Researcher: The target is the CRISPR-associated endoribonuclease Cas2 from Thermoprotei: MFLITNIIKVKSIKNIVKKYLVVYDITDDKVRLKVSSILKDSGGTRIQYSAFILEVDEDILNEILLRIRRIIGSEKGKVVAIPLCKRDYERMITILHNYYLPREDEVVI

The starting nanobody, numbered sequentially like the target: QVQLQESGGGLVQAGSSLRLACAATGSSISDYAMGWYRQAPGKQRGMVAIIFRTGGTEYADSVKGRFTISRDNAKNTVYLQMNSLKPEDTATYYCHAERVRAGAIVNGGDEYWGQGTQVTVSS

Here is the predicted structure of the unmutated complex.
């Protein structure tokens, strides 16, 4: 007699949202635009032309990075994602001189 | 290391349905994005569908609305339901697994391919 029900226990995935610094160096302009669009569309905050802060859990970060890897394909490029704890993020040092980030509705190549 | 084995291909008439399955061994697919790619003779291998660990999906424009990818982590298997098949869907279909991991150099070593299954759609 089977007493086992088909109860699919959804494991409580610990969806710890973290800050990630994502920086990239991509040669091809069209590929670079697509990568920045993915990061922006994922809710990323641009902090430099090729740098974003993402606030996501690890599973979503993994999906974003795999989408980026596929977009890059065989083109020349590098992407780095670094987890940041709250303390390190709050201690970020910024120096600005005649530097303007694009507006949110502006296309950056 | 992940080994992938496709099944469910064959010769069918246009308008028919097929379901492909990809059974994985060696590691759990729960850590991987799983996908189906296809290659027709003389063409580049192209993405058909991807299902991520989140459950999010992505489809090639040519198959949207007709194909559905799904995964069953308990059976370590990924599926491609192919409806309303067209002669243009004729190809070898490959199962694919990929991931990124902290602390690893992600080049080409974190992806795995199956041997492929032939799908032929006659008009």
């Amino acid at each position: 007699m089977f007493l086992i029900t088909n109860i699919i226990k959804v494991k409580s995935i610990k969806n710890i949202v973290k800050k990630y610094l994502v920086v990239y160096d991509i040669t091809d302009d069209k590929v670079r635009l697509k990568v920045s669009s993915i990061l922006k569309d994922s809710g990323g905050t641009r902090i430099q032309y090729s740098a974003f802060i993402l606030e996501v859990d690890e599973d979503i970060l993994n999906e974003i990075l795999l989408r980026i890897r596929r977009i890059i394909g065989s083109e020349k490029g590098k992407v780095v994602a670094i987890p940041l704890c709250k303390r390190d993020y709050e201690r970020m040092i910024t120096i600005l001189h005649n530097y303007y980030l694009p507006r949110e509705d502006e296309v950056v190549i | 290391q992940v080994q992938l084995q496709e099944s469910g291909g064959g010769l069918v008439q246009a308008g028919s349905s097929l379901r492909l399955a990809c059974a994985a061994t060696g590691s759990s697919i729960s850590d991987y994005a799983m996908g189906w790619y296809r290659q027709a003779p003389g063409k580049q291998r192209g993405m058909v569908a991807i299902i991520f660990r989140t459950g999010g999906t992505e489809y090639a424009d040519s198959v949207k609305g007709r194909f559905t990818i799904s995964r069953d982590n308990a059976k370590n298997t990924v599926y491609l339901q192919m409806n309303s098949l067209k002669p243009e869907d004729t190809a070898t279909y490959y199962c694919h697994a990929e991931r990124v991991r902290a602390g690893a150099i992600v080049n080409g070593g974190d992806e795995y391919w199956g041997q492929g299954t032939q799908v032929t759609v006659s008009s």

Modeller: The structures and binding effects described here may be plausible, but all are computed, not measured.

Researcher: What does F52L do in the binder's CDR2?

Modeller: It ranks far lower. Phe52 lies against the target's Glu63, Leu66 and Arg67, and with leucine no reliable binding pose emerges. The broad, flat ring probably covers this helical surface better than a branched side chain.

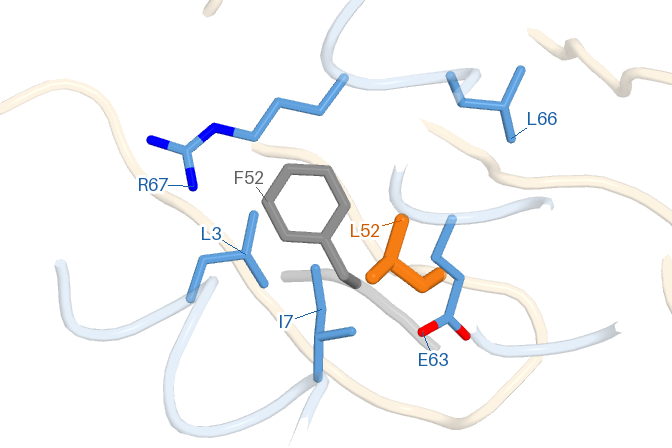
F52L near target Glu63, Leu66 and Arg67, with the old side chain gray, the new one orange and target residues blue. The close-ups each come from a single predicted structure, whose polar contacts are dashed; some don't hold up in repeat predictions, and the text doesn't count them.

Researcher: How about T54N, E98D, G108S and D110Y together?

Modeller: This variant ranks lower. In CDR2, Asn54 keeps threonine's hydrogen bond to target Glu63 but loses its packing against Ile60 and Glu63. In CDR3, Asp98 gains a salt bridge to target Arg69, while positions 108 and 110 still only graze it. The lost packing may matter, but no mutation is isolated.

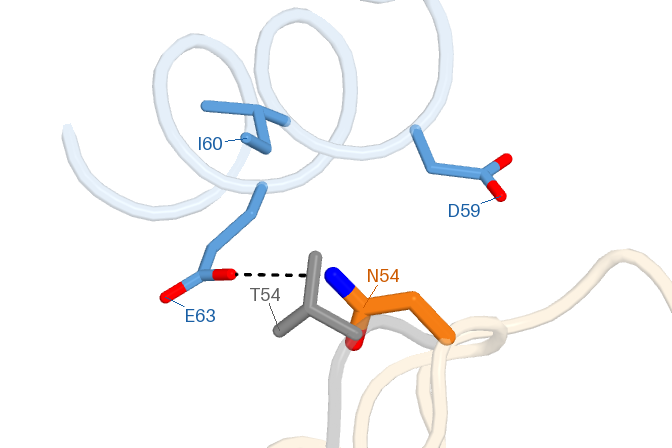
T54N beside target Asp59, Ile60 and Glu63.

Researcher: And G56S in CDR2?

Modeller: It ranks higher and becomes the current lead. Gly56 makes no lasting contact, whereas serine hydrogen-bonds to target Glu63. A small hydroxyl donor seems well suited to that carboxylate.

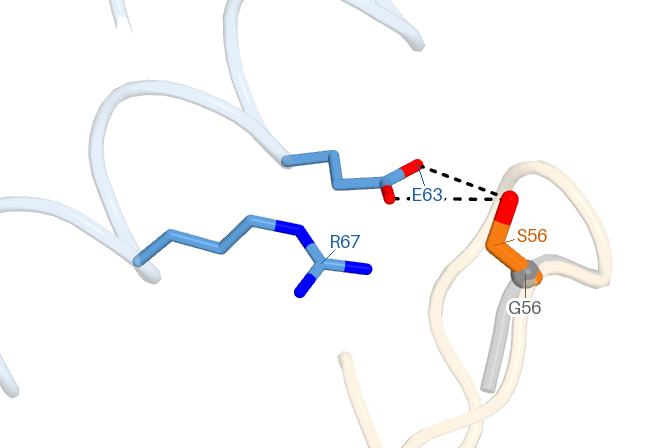
G56S with target Glu63 and Arg67.

Researcher: What happens with A33F in CDR1?

Modeller: The variant ranks much lower. Ala33 just brushes target Leu66, and phenylalanine leaves no dependable pose. There is probably too little room for a ring.

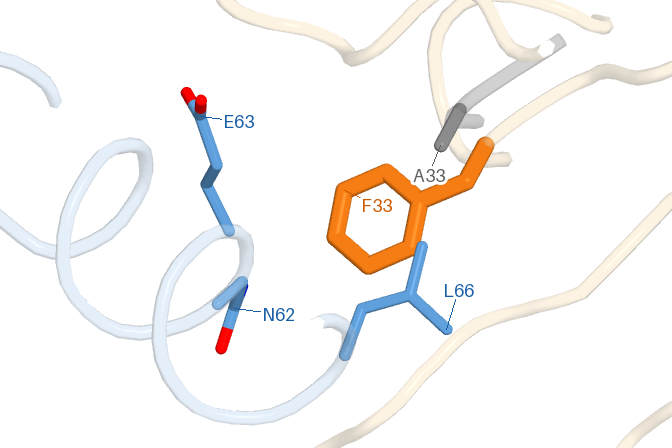
A33F near target Asn62, Glu63 and Leu66.

Researcher: What about E58Y in CDR2?

Modeller: That ranks lower. Glu58 forms salt bridges with the target's Arg67 and Arg70, while tyrosine only skims Glu63 and Arg67. Negative charge appears more useful than a ring beside these arginines.

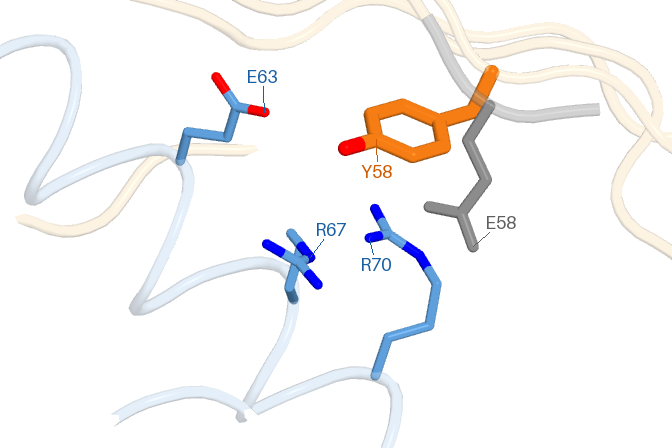
E58Y with target Glu63, Arg67 and Arg70.

Researcher: How does V100H fare in CDR3?

Modeller: It ranks far below the current lead. Val100 rests on target Asn62, Leu65 and Leu66; histidine keeps the leucines but trades Asn62 for Arg69. A polar ring may suit the leucines poorly, though the contacts hardly explain so large a drop.

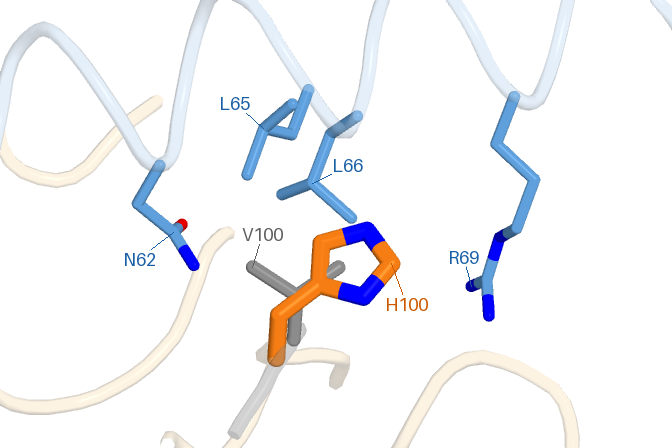
V100H among target Asn62, Leu65, Leu66 and Arg69.

Researcher: Suppose we combine D31E, E98N and D110K?

Modeller: The combination ranks lower. In the current lead, Glu98 touches target Leu66 and pairs with Arg69; neutral asparagine keeps only Leu66. Lys110 loses a faint Arg69 contact, position 31 in CDR1 stays uninvolved, and the binder's Arg53 leaves target Asn62. Making CDR3 more positive beside an arginine may be the cost.

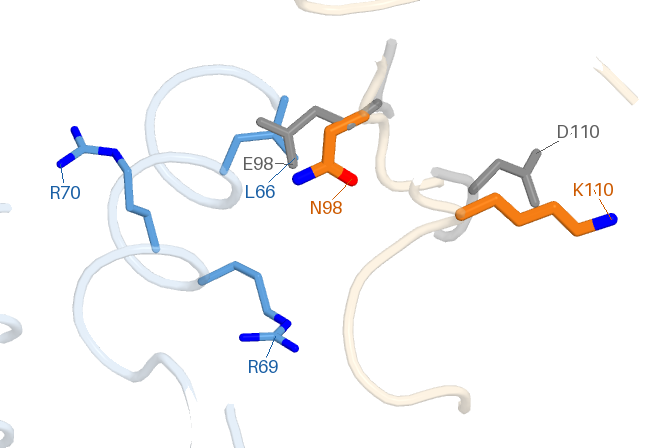
E98N and D110K near target Leu66, Arg69 and Arg70.

Researcher: And A33S, F52I, E98M and R99H?

Modeller: Together they rank far lower, with no credible pose. The binder gives up the Phe52 ring and Glu98's charge partner for target Arg69, while Ala33 and Arg99 have only slight contacts to lose. Given F52L, the ring is a likely suspect, but the effects cannot be separated.

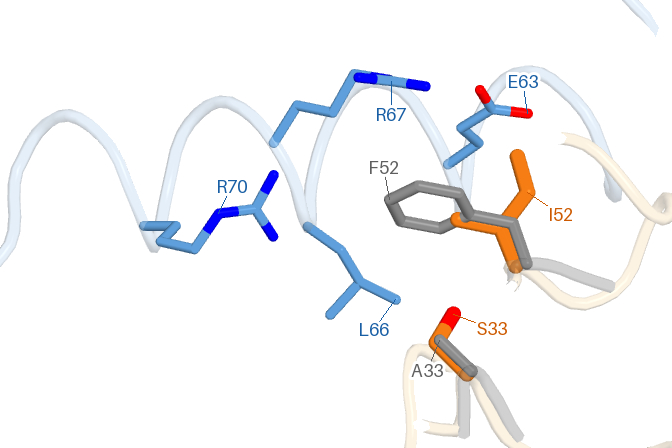
F52I and A33S laid onto the earlier design's pose, beside target Glu63, Leu66, Arg67 and Arg70.

Researcher: What comes of F52Y, V100L, I105T and G109L?

Modeller: This set ranks higher, and all four carry into the current lead. Tyr52 preserves the ring's packing and adds a hydrogen bond to target Arg70. In CDR3, Leu109 lies against target Arg69, which glycine scarcely reaches. Leu100 keeps valine's partners, and position 105 still makes no lasting contact. Either new contact could help.

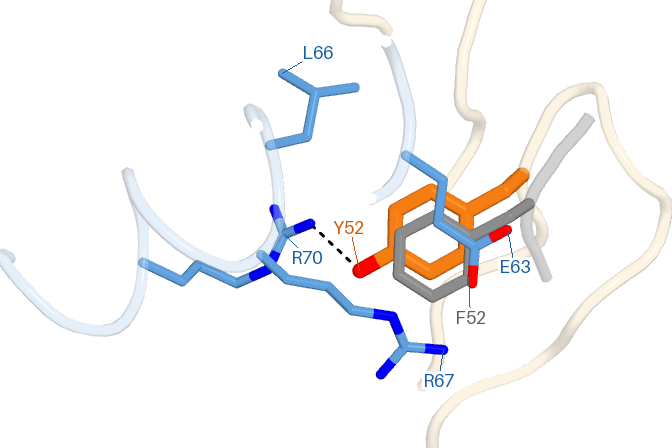
F52Y with target Glu63, Leu66, Arg67 and Arg70.

Researcher: How do Y52T, S56D, T57A and E98A do?

Modeller: They rank much lower, and no trustworthy pose remains. The binder loses the Tyr52 ring, Ser56's hydrogen bond to target Glu63, Thr57's light touch on Arg67, and Glu98's salt bridges, here to Arg69 and Arg70. Asp56 might also repel Glu63. Any of these could contribute.

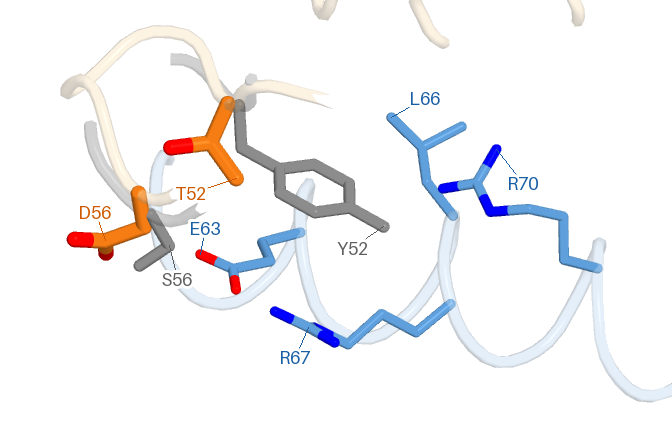
Y52T and S56D laid onto the earlier design's pose, near target Glu63, Leu66, Arg67 and Arg70.

Researcher: What about L100A alone?

Modeller: It ranks about level, so Leu100 stays. Alanine retains target Leu65 and hydrogen-bonds through its backbone to Asn62, but loses leucine's packing on Asn62 and Leu66. The binder's Tyr52 also leaves Leu66, and Glu98 and Glu111 lose their salt bridges to Arg69. The contacts don't explain why this costs so little, but bulk at 100 seems optional.

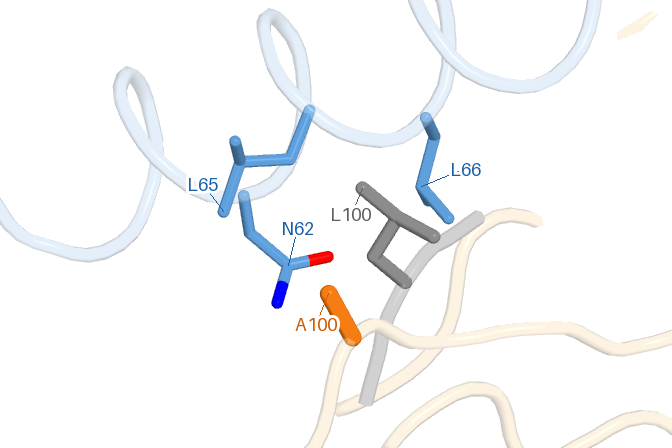
L100A beside target Asn62, Leu65 and Leu66.

Researcher: And T54H, E58Q, L100N and L109D?

Modeller: That variant ranks lower. His54 still hydrogen-bonds to target Glu63 but loses Ile60, and Gln58 gives up the Arg67 salt bridge. Asn100 bonds to Asn62's backbone but leaves Leu65, while the binder's Tyr52 slips off Arg67. Asp109 gains a salt bridge to Arg69, apparently too little to offset the losses.

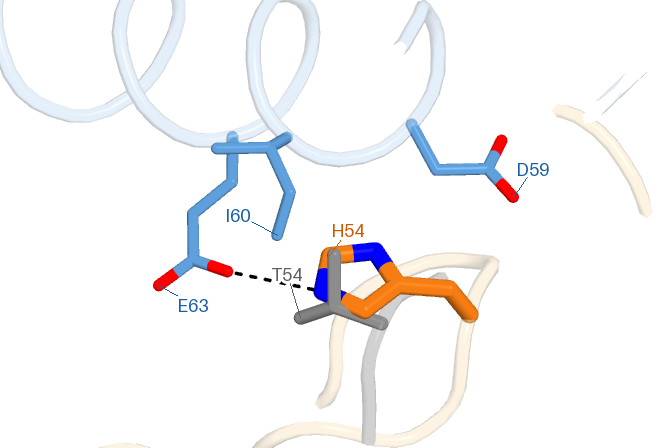
T54H with target Asp59, Ile60 and Glu63.

Researcher: Does I50V in CDR2 change anything?

Modeller: The ranking is essentially unchanged, and Ile50 is kept. Isoleucine leans on target Arg70, which the shorter valine hardly reaches, and the binder's Arg53 loses Asn62. These contacts seem to contribute little.

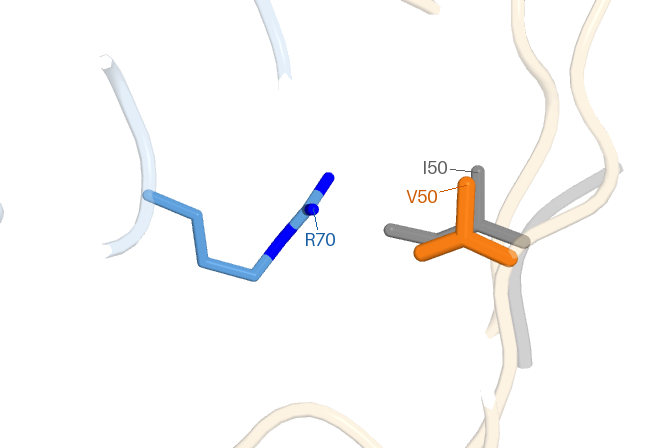
I50V next to target Arg70.

Researcher: What does Y52D do?

Modeller: It ranks far lower. Tyrosine's packing and hydrogen bond vanish, and aspartate puts a negative charge near target Glu63. The binder's Arg53 also loses Asn62, and Thr54 loses Asp59 and Ile60. Repulsion probably compounds the loss of the ring.

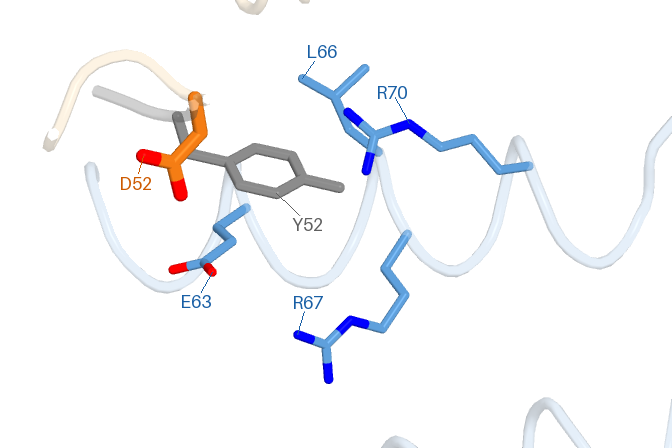
Y52D near target Glu63, Leu66, Arg67 and Arg70.

Researcher: How about D31N, R53H and L100W?

Modeller: These rank higher and enter the current lead together. Trp100 keeps leucine's partners, reaches target Arg69 and hydrogen-bonds to Asn62's backbone. His53 swaps arginine's salt bridge with target Asp59 for a bond to its backbone, and nestles against Asp59, Asn62 and Glu63. Asn31 drops a salt bridge that Asp31 makes to target Lys14 in the preceding lead. Broader packing may outweigh the lost charge pairs, though no single mutation can take credit.

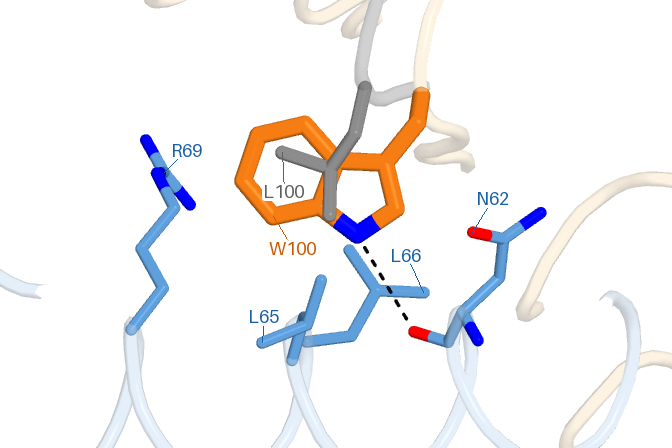
L100W among target Asn62, Leu65, Leu66 and Arg69.

Researcher: And I50Y?

Modeller: It ranks lower, so isoleucine stays. Tyrosine still lies against target Arg70, and the binder's Tyr37 gains a hydrogen bond to that arginine. The contacts don't account for the decline, though the ring may crowd its neighbours.

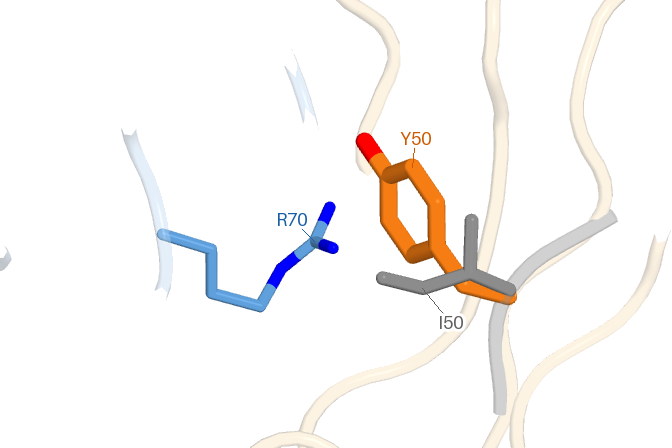
I50Y next to target Arg70.

Researcher: Which design is best overall?

Modeller: The one carrying D31N, F52Y, R53H, G56S, V100W, I105T and G109L. It ranks far higher than the start, with a confidently predicted interface.

Its sequence is: QVQLQESGGGLVQAGSSLRLACAATGSSISNYAMGWYRQAPGKQRGMVAIIYHTGSTEYADSVKGRFTISRDNAKNTVYLQMNSLKPEDTATYYCHAERWRAGATVNGLDEYWGQGTQVTVSS

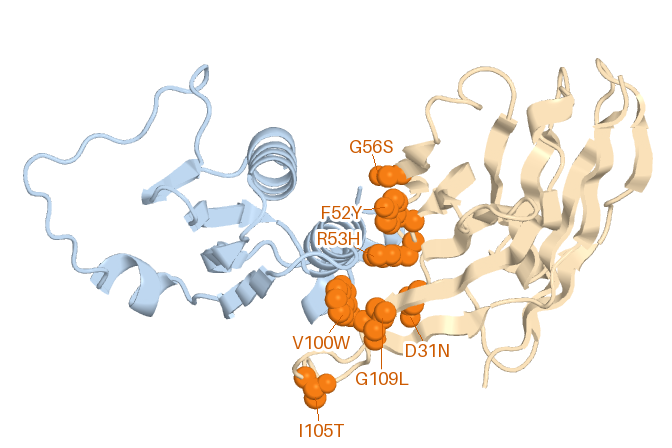
The whole final complex, with the target pale blue, the binder pale orange and side chains that differ from the start as orange spheres.

Researcher: So what does this target want from a binder?

Modeller: The predictions favor covering its helical face from Asp59 to Arg70 with CDR2 and CDR3. The clearest preference is an aromatic ring at binder position 52, over target Glu63, Leu66 and Arg67. Tyrosine's hydrogen bond to Arg70 is absent from the final model, so the ring probably matters more.

Small hydroxyl donors at binder positions 54 and 56 suit target Glu63. Glutamate at 58 pairs with Arg67 and Arg70, and glutamate at 98 with Arg69. Nonpolar side chains of varied size fit at 100, over the target's leucines. The binder's Trp100, His53 and Leu109 all add packing, though each arrives with other mutations.

The predictions disfavor leucine or aspartate at 52, bulky rings at 33 or 50, histidine at 100, and giving up the negative charge at 58.